# Side-chain edits to a nanobody directed at a Rubritalea DUF1499 protein

The starting design was a 125-residue nanobody (VHH), positioned mainly through its CDR3 loop against a DUF1499 domain-containing protein from Rubritalea. All structures and binding outcomes described here were computed rather than measured.

Target sequence: MLSLKLLAVWSHTRYTAHGVVDGKLAPNNLSPNSVCSEGETANIAPLAAEHVDSWENLQDAVESLSGRFILTEVNYLHAVFRTPLLGFEEDFEARYDKEAGCIHLRSASRVGFSDMGSNAKRVESLKRLVE

Starting nanobody: QVQLVESGGGVVQTGDSLMLSCTVSGHTVSSITVGWFRQTPRKQREFVAAIIGGTDIAIYGNSVKGRFTVSRDNAKNMVYLRMNSLKPEDTAVYFCAVSLSGYRIRRRPEYYDYWGQGTQVTVSS

Predicted complex (target, then binder):
Amino acid sequence: MLSLKLLAVWSHTRYTAHGVVDGKLAPNNLSPNSVCSEGETANIAPLAAEHVDSWENLQDAVESLSGRFILTEVNYLHAVFRTPLLGFEEDFEARYDKEAGCIHLRSASRVGFSDMGSNAKRVESLKRLVE
Amino acid sequence: QVQLVESGGGVVQTGDSLMLSCTVSGHTVSSITVGWFRQTPRKQREFVAAIIGGTDIAIYGNSVKGRFTVSRDNAKNMVYLRMNSLKPEDTAVYFCAVSLSGYRIRRRPEYYDYWGQGTQVTVSS
């Protein structure tokens, strides 16, 4: 418990999300502690942008689930979430692909080998609110 | 059929607070999304706030974030909009509305199934 709490606090000082590189979100981490909807390692579906307000609704959903925005651009956002109980910081990113009519998603832990499903659960919670 | 009655509108000064109430009949308020919209004579209805059915999540329009709070009283089957730091730009007819969709964020009026008659809020300089 104490050592996990110290690791969680240490995660707050680690480097942040990768952003958009060559027009895409970064692939999944090598460890099983991330989910991403694009690239060869994609393991979740993107969010369908079927409503004209889907991008704005995603921002509302992020805020309502206690995400802290780091960067918000017209087609990209980065927010940080903390896991319950221990407070590990995890990076959530989204890329709005207007031409494809979808929003690509990435949620990844900064530290640790396994996220115990926290990143996938976060994405599903966000999708339920927006879709 | 769901029926909605707004109350609590009036004339106030810039900087004042006001609380609007929406009485909901015909459906349990906890399982439906209740939203607040406002309208001036020459504009489309603007989204103000909503409390999402089946959750305690509230969402707000950008122009009112930090100033307005929406809340729900399940025992009275009512929803409230507390408006703080009112500005002349907040002058409008305020409507409460219900969306039966539940768990979903919906900002556009087209997604709301039932509407109240509206209550006037006027904020003077």

Numbering runs sequentially along each chain and follows no antibody scheme. CDR3 residues 104–108 and Tyr111 lay along the target's His51–Ala61 stretch and its C-terminal Leu129 and Glu131. Ile57 of CDR2 rested on target Ser64 and Leu129, while framework Lys65 formed a salt bridge with target Glu63. Each variant was made from, and compared with, the best design up to that point, called the baseline. All edits were to the nanobody.

## 1. Ile105Phe/Arg106Ile

In CDR3, Ile105 packed against target Asn57, Asp60, Ala61 and Leu129, and its backbone hydrogen-bonded to Asn57 and Leu129. Arg106 hydrogen-bonded to the target's Glu131 backbone. With both edits, the complex was predicted to be less stable. No reliable pose emerged. Phenylalanine may have crowded the site, and isoleucine cannot donate a side-chain hydrogen bond, but these effects were not separated.

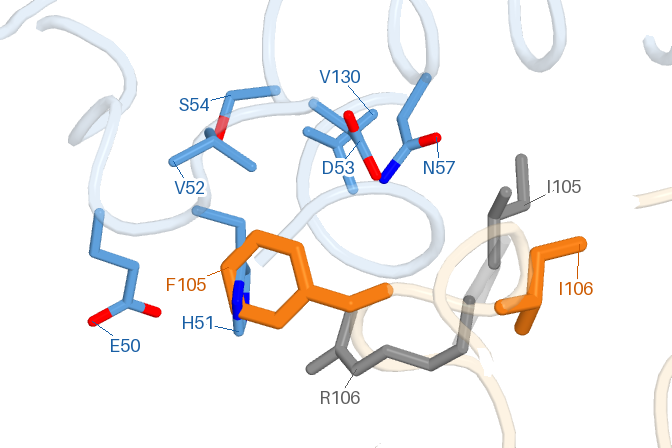
Ile105Phe/Arg106Ile on the baseline pose near target His51, Asn57 and Val130, with old side chains gray, new ones orange and target residues blue. Here and below, any dashes link polar atoms that lie close in one sampled model; the discussion ignores those that don't recur across predictions.

## 2. Tyr111Arg

Tyr111 of CDR3 lay against target His51 and hydrogen-bonded to it. When arginine was introduced, the computed verdict was essentially no change. Arg111 kept both interactions and added a salt bridge to target Asp53, yet the extra contact brought no evident benefit. The baseline stood.

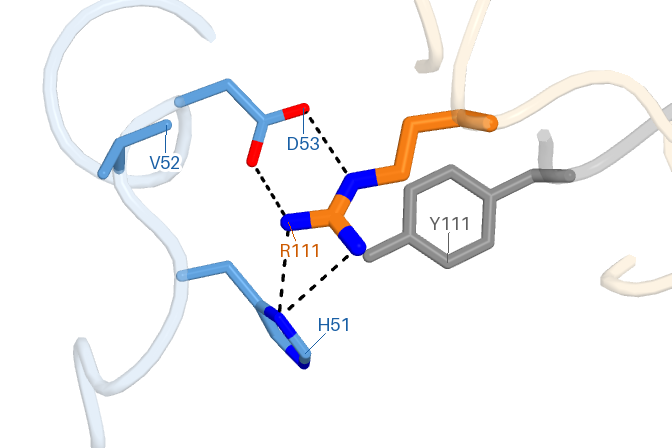
Tyr111Arg beside target His51, Val52 and Asp53.

## 3. Tyr103Asp/Ile105Arg

Tyr103 of CDR3 only grazed target Arg128 and Leu129, whereas Ile105 sat at the centre of the interface. Together, the edits weakened predicted affinity. The variant could not be placed with confidence. Burying a long, charged side chain beside target Ala61 and Leu129 was plausibly costly, although Asp103 may have contributed.

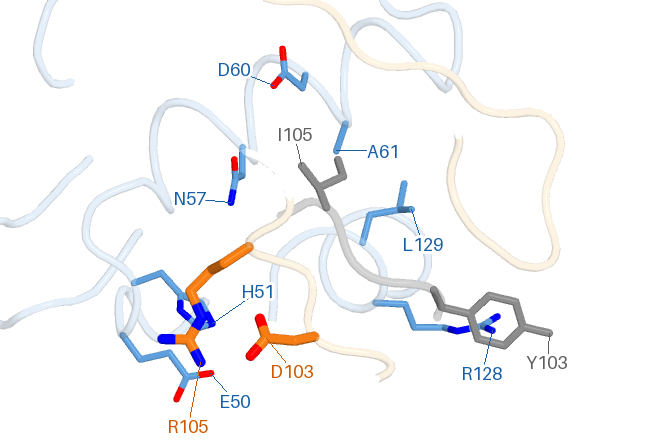
Tyr103Asp/Ile105Arg on the baseline pose near target Asn57, Asp60, Arg128 and Leu129.

## 4. Arg106Trp

Arg106 donated a hydrogen bond to the backbone of the target's last residue, Glu131. On introducing tryptophan, we saw looser modelled binding. The pose became uncertain, suggesting that a rigid, neutral ring was a poor substitute for a flexible cation near this acidic chain end.

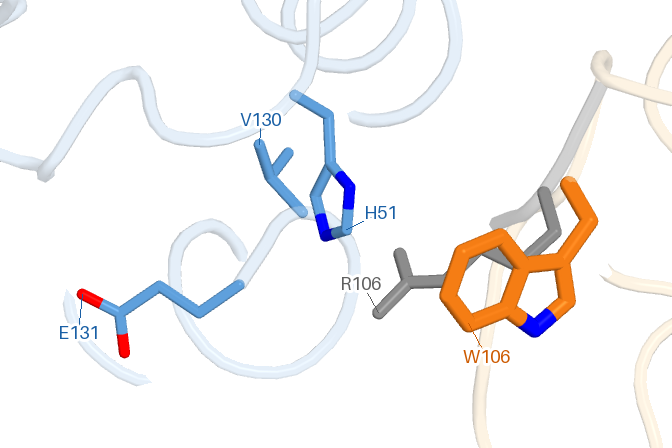
Arg106Trp on the baseline pose near target His51, Val130 and Glu131.

## 5. Arg104Lys

Arg104 of CDR3 packed against target Glu131 and hydrogen-bonded to its backbone. Checked in silico, lysine looked like an upgrade. Lys104 retained these contacts and also bonded to the backbone of target Arg128, while nanobody Tyr103 settled against Leu129. The compact ammonium group probably fitted better among the carbonyls at the helix end. This variant became the baseline.

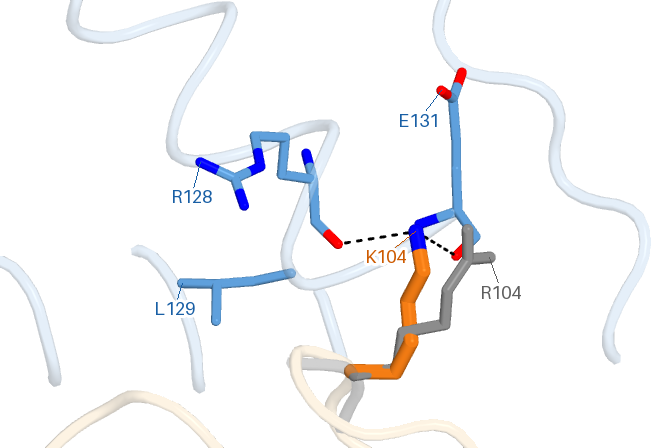
Arg104Lys beside target Arg128, Leu129 and Glu131.

## 6. Arg108Gly/Tyr111Arg

Arg108 of CDR3 rested on target Val52 and Asp53, and Tyr111 still engaged His51. Swapped into the baseline, the pair greatly boosted predicted binding and was carried forward. The backbones of Gly108 and Arg107 now hydrogen-bonded to target Asp53, and Arg111 formed a salt bridge with it while packing against His51. Nanobody Arg107 also met target Glu56 and Ile59 met Asp60, although Arg106 left His51.

Removing the side chain at 108 probably let the loop approach Asp53 more closely. Tyr111Arg alone had been neutral on the earlier baseline, so the gain may have come from glycine or from the combination.

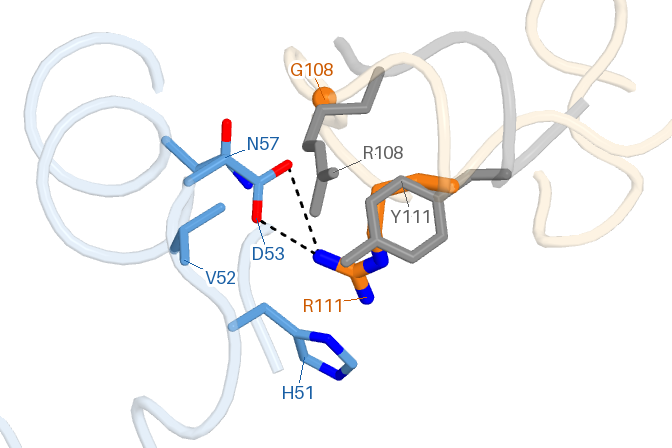
Arg108Gly/Tyr111Arg beside target His51, Val52, Asp53 and Asn57.

## 7. Ile59Val/Ile105Val

Ile59 of CDR2 leaned on target Asp60, and Ile105 filled the space between Asn57, Asp60, Ala61 and Leu129. With both shortened to valine, the complex was predicted to be much less stable. No dependable pose remained. Each edit removed only one carbon, which suggests that close packing mattered at one or both sites.

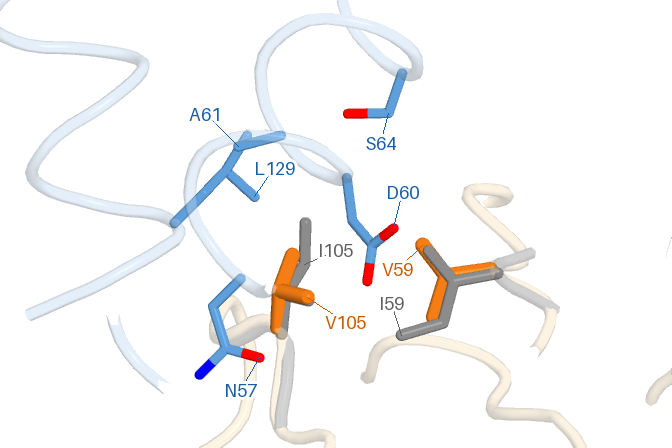
Ile59Val/Ile105Val near target Asn57, Asp60, Ala61 and Leu129.

## 8. Val34Thr/Arg111Tyr

Val34 of CDR1 made no sustained target contact, while Arg111 paired with target Asp53. The computed verdict on these edits was severe impairment. Thr34 stayed off the target. Tyr111 and Arg106 both engaged His51, but the salt bridge disappeared, along with the backbone hydrogen bonds from nanobody residues 107 and 108 to target Asp53 and from 107 to Asn57. Arg111 thus appeared to help hold the glycine-containing loop in place, although an indirect effect of Thr34 could not be excluded.

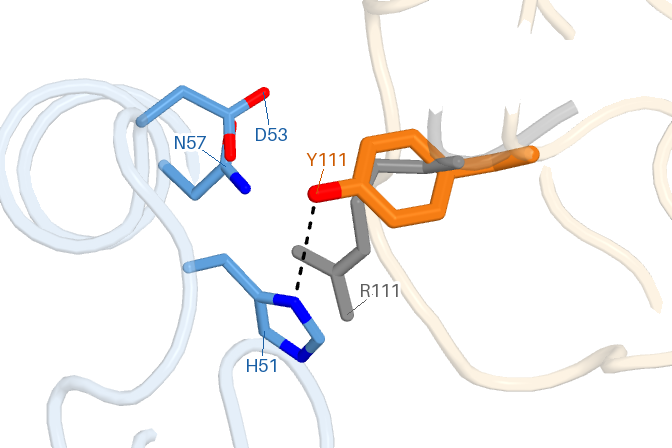
Arg111Tyr beside target His51, Asp53 and Asn57.

## 9. Gly108Phe

Gly108 hydrogen-bonded through its backbone to target Asp53. Phenylalanine here sharply weakened predicted affinity. The pose was no longer well defined. Since the earlier arginine had allowed a pose but lacked this backbone bond, bulk at 108 probably obstructed close approach, with a rigid ring especially hard to accommodate.

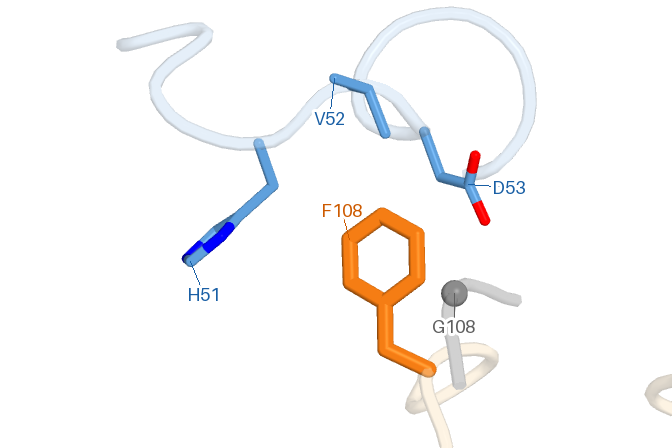
Gly108Phe near target His51, Val52 and Asp53.

## 10. Ser31Thr

Ser31 of CDR1 had no lasting contact with the target. On introducing threonine, we saw steady modelled binding. Thr31 also lay outside the interface, where an added methyl group presumably had little to act on. The edit was not retained.

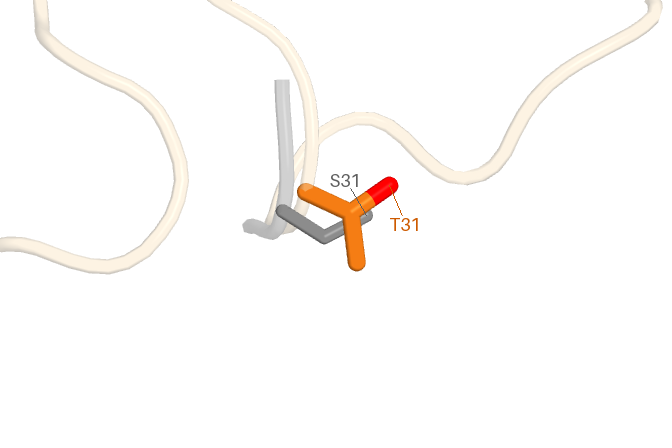
Ser31Thr, with no target residue close enough to be drawn.

## 11. Tyr103Gly

Tyr103 made only marginal contact with target Arg128 and Leu129. In silico, glycine looked like an improvement, and it joined the baseline. Gly103 brushed the same residues, so the contacts did not explain the gain. Greater backbone freedom may have helped the neighbouring Lys104 and Ile105 to seat.

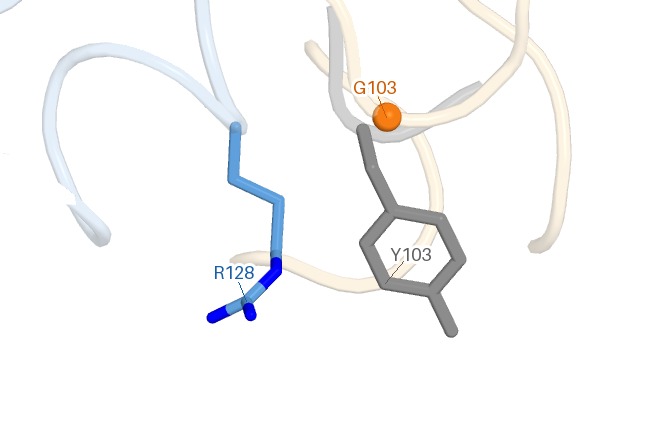
Tyr103Gly beside target Arg128.

## 12. Ala58Thr

Ala58 of CDR2 lay between the contacting Ile57 and Ile59 but did not itself engage the target. Swapped into the baseline, threonine left predicted binding about the same and was not kept. It gained no contact, probably because this side chain faced away from the target.

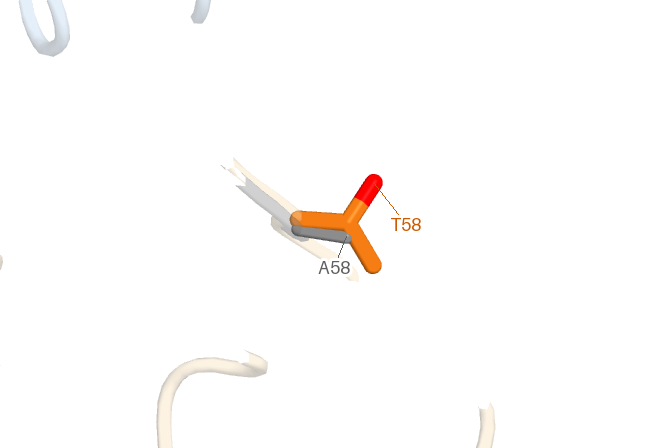
Ala58Thr, with no target residue close enough to be drawn.

## 13. Ser31Thr/Gly54Phe

Neither Ser31 in CDR1 nor Gly54 in CDR2 touched the target consistently. With both edits, the complex was predicted to be about as stable as before. Even the large phenylalanine found no partner, and the baseline stood.

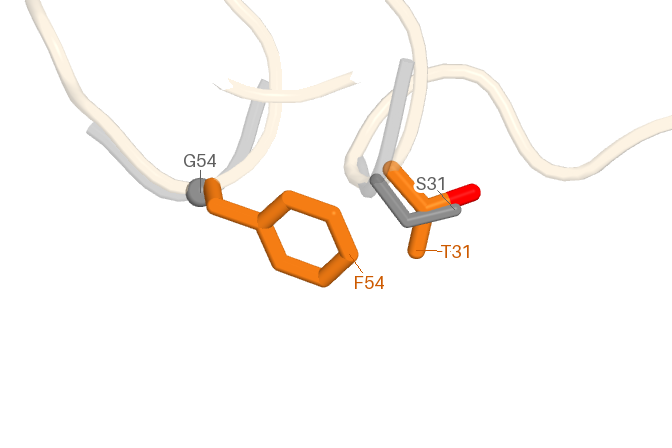
Ser31Thr/Gly54Phe, with no target residue close enough to be drawn.

## 14. Ser31Thr/Ser99Asn

Ser99, near the start of CDR3, lay off the interface, as did Ser31. The computed verdict on this pair was no appreciable change. Neither new polar side chain engaged the target, and neither was adopted.

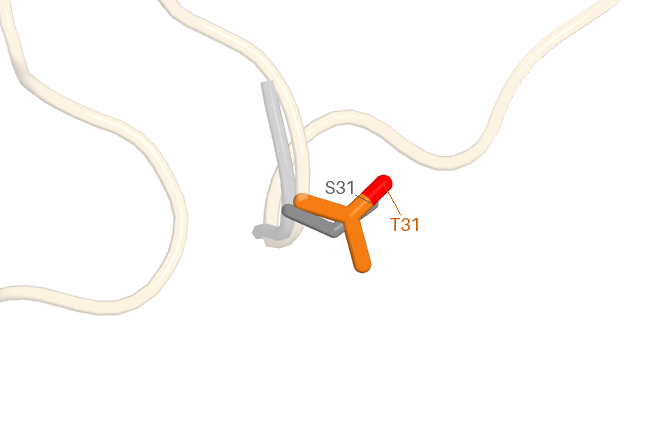
Ser31Thr in this variant, with no target residue close enough to be drawn.

## 15. Ile59Val/Arg111Leu

Ile59 packed against target Asp60, while Arg111 lay on His51 and paired with Asp53. These edits greatly weakened predicted affinity. No trustworthy pose was obtained. Leucine could not supply the salt bridge, a likely cause, but Ile59Val had also been present in variant 7 and may have contributed to both losses.

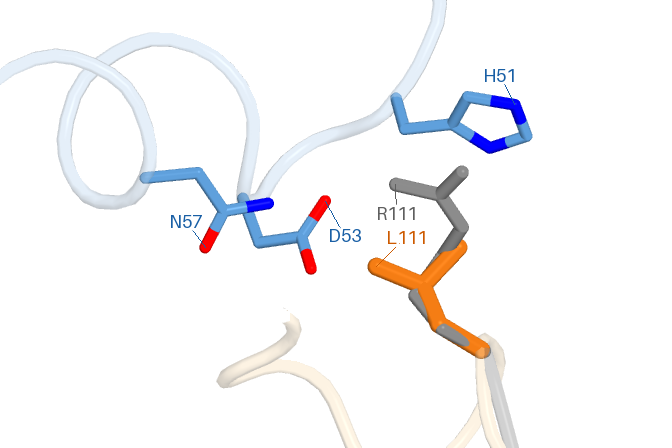
Arg111Leu on the baseline pose near target His51, Asp53 and Asn57.

## 16. Ser99Asn

Ser99 had no persistent partner on the target. On introducing asparagine alone, we saw essentially steady modelled binding. Asn99 remained out of contact, in agreement with variant 14, and the baseline was unchanged.

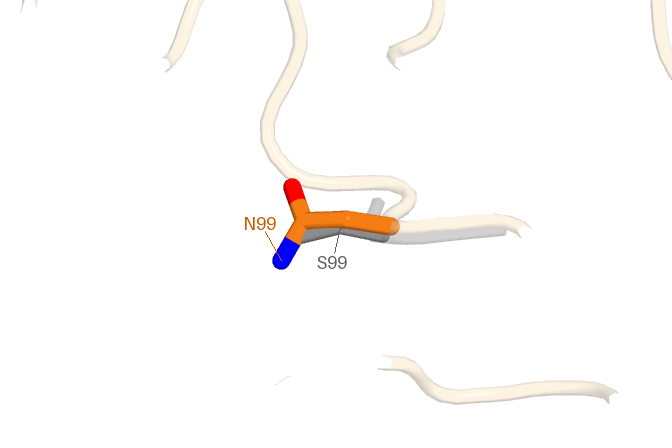
Ser99Asn, with no target residue close enough to be drawn.

## 17. Ile105Glu

Ile105 still packed among target Asn57, Asp60, Ala61 and Leu129. Checked in silico, glutamate looked like a major downgrade. The nanobody could no longer be positioned reliably. A carboxylate here would probably be partly buried and repelled by Asp60. Every variant that replaced Ile105 had fared worse, although only this one isolated the position.

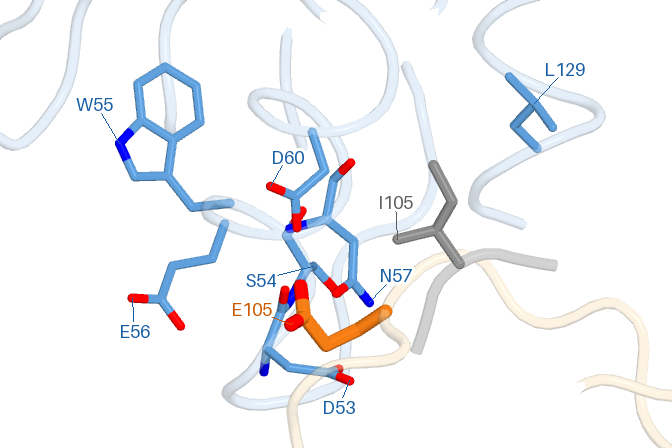
Ile105Glu on the baseline pose near target Glu56, Asn57, Asp60 and Leu129.

## The resulting design and the target's preferences

The best design was variant 11, carrying Tyr103Gly/Arg104Lys/Arg108Gly/Tyr111Arg. It was predicted to bind far better than the starting nanobody, with a confidently modelled interface.

Final nanobody: QVQLVESGGGVVQTGDSLMLSCTVSGHTVSSITVGWFRQTPRKQREFVAAIIGGTDIAIYGNSVKGRFTVSRDNAKNMVYLRMNSLKPEDTAVYFCAVSLSGGKIRRGPERYDYWGQGTQVTVSS

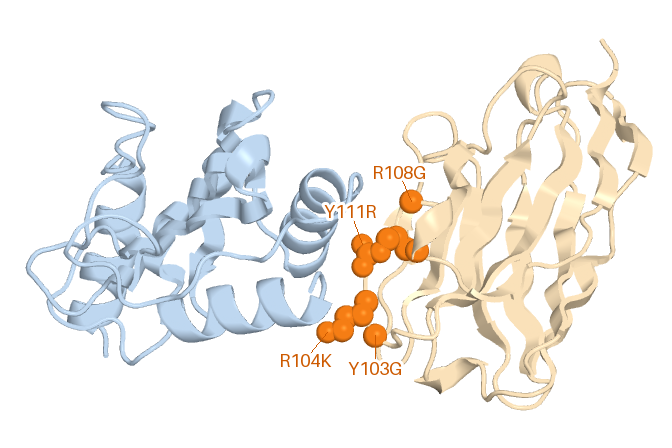
The final complex, with the target pale blue, the nanobody pale orange and side chains that differ from the start as orange spheres.

The predictions favored a cationic CDR3 lying close against an acidic surface, around a snug hydrophobic anchor. That anchor was Ile105, seated between the target's Asn57–Ala61 helical segment and Leu129. On one side, Lys104 and Arg106 offered flexible hydrogen-bond donors to the target's C-terminal backbone, and glycine was preferred to tyrosine at 103. On the other, Gly108 and Arg111 were favored together, with the loop backbone and the arginine converging on target Asp53.

Nanobody Arg107 and Lys65 paired with target Asp60 and Glu63, and Ile57 and Ile59 added packing, although none of these was tested alone. Nanobody Glu110 remained close to the like-charged Asp53, a possible liability that was not explored. Substitutions tried at 31, 54, 58 and 99 offered nothing. The predictions argued against charge or a change of size at 105, bulky aromatic rings at 106 and 108, and loss of the positive charge at 111 once glycine occupied 108.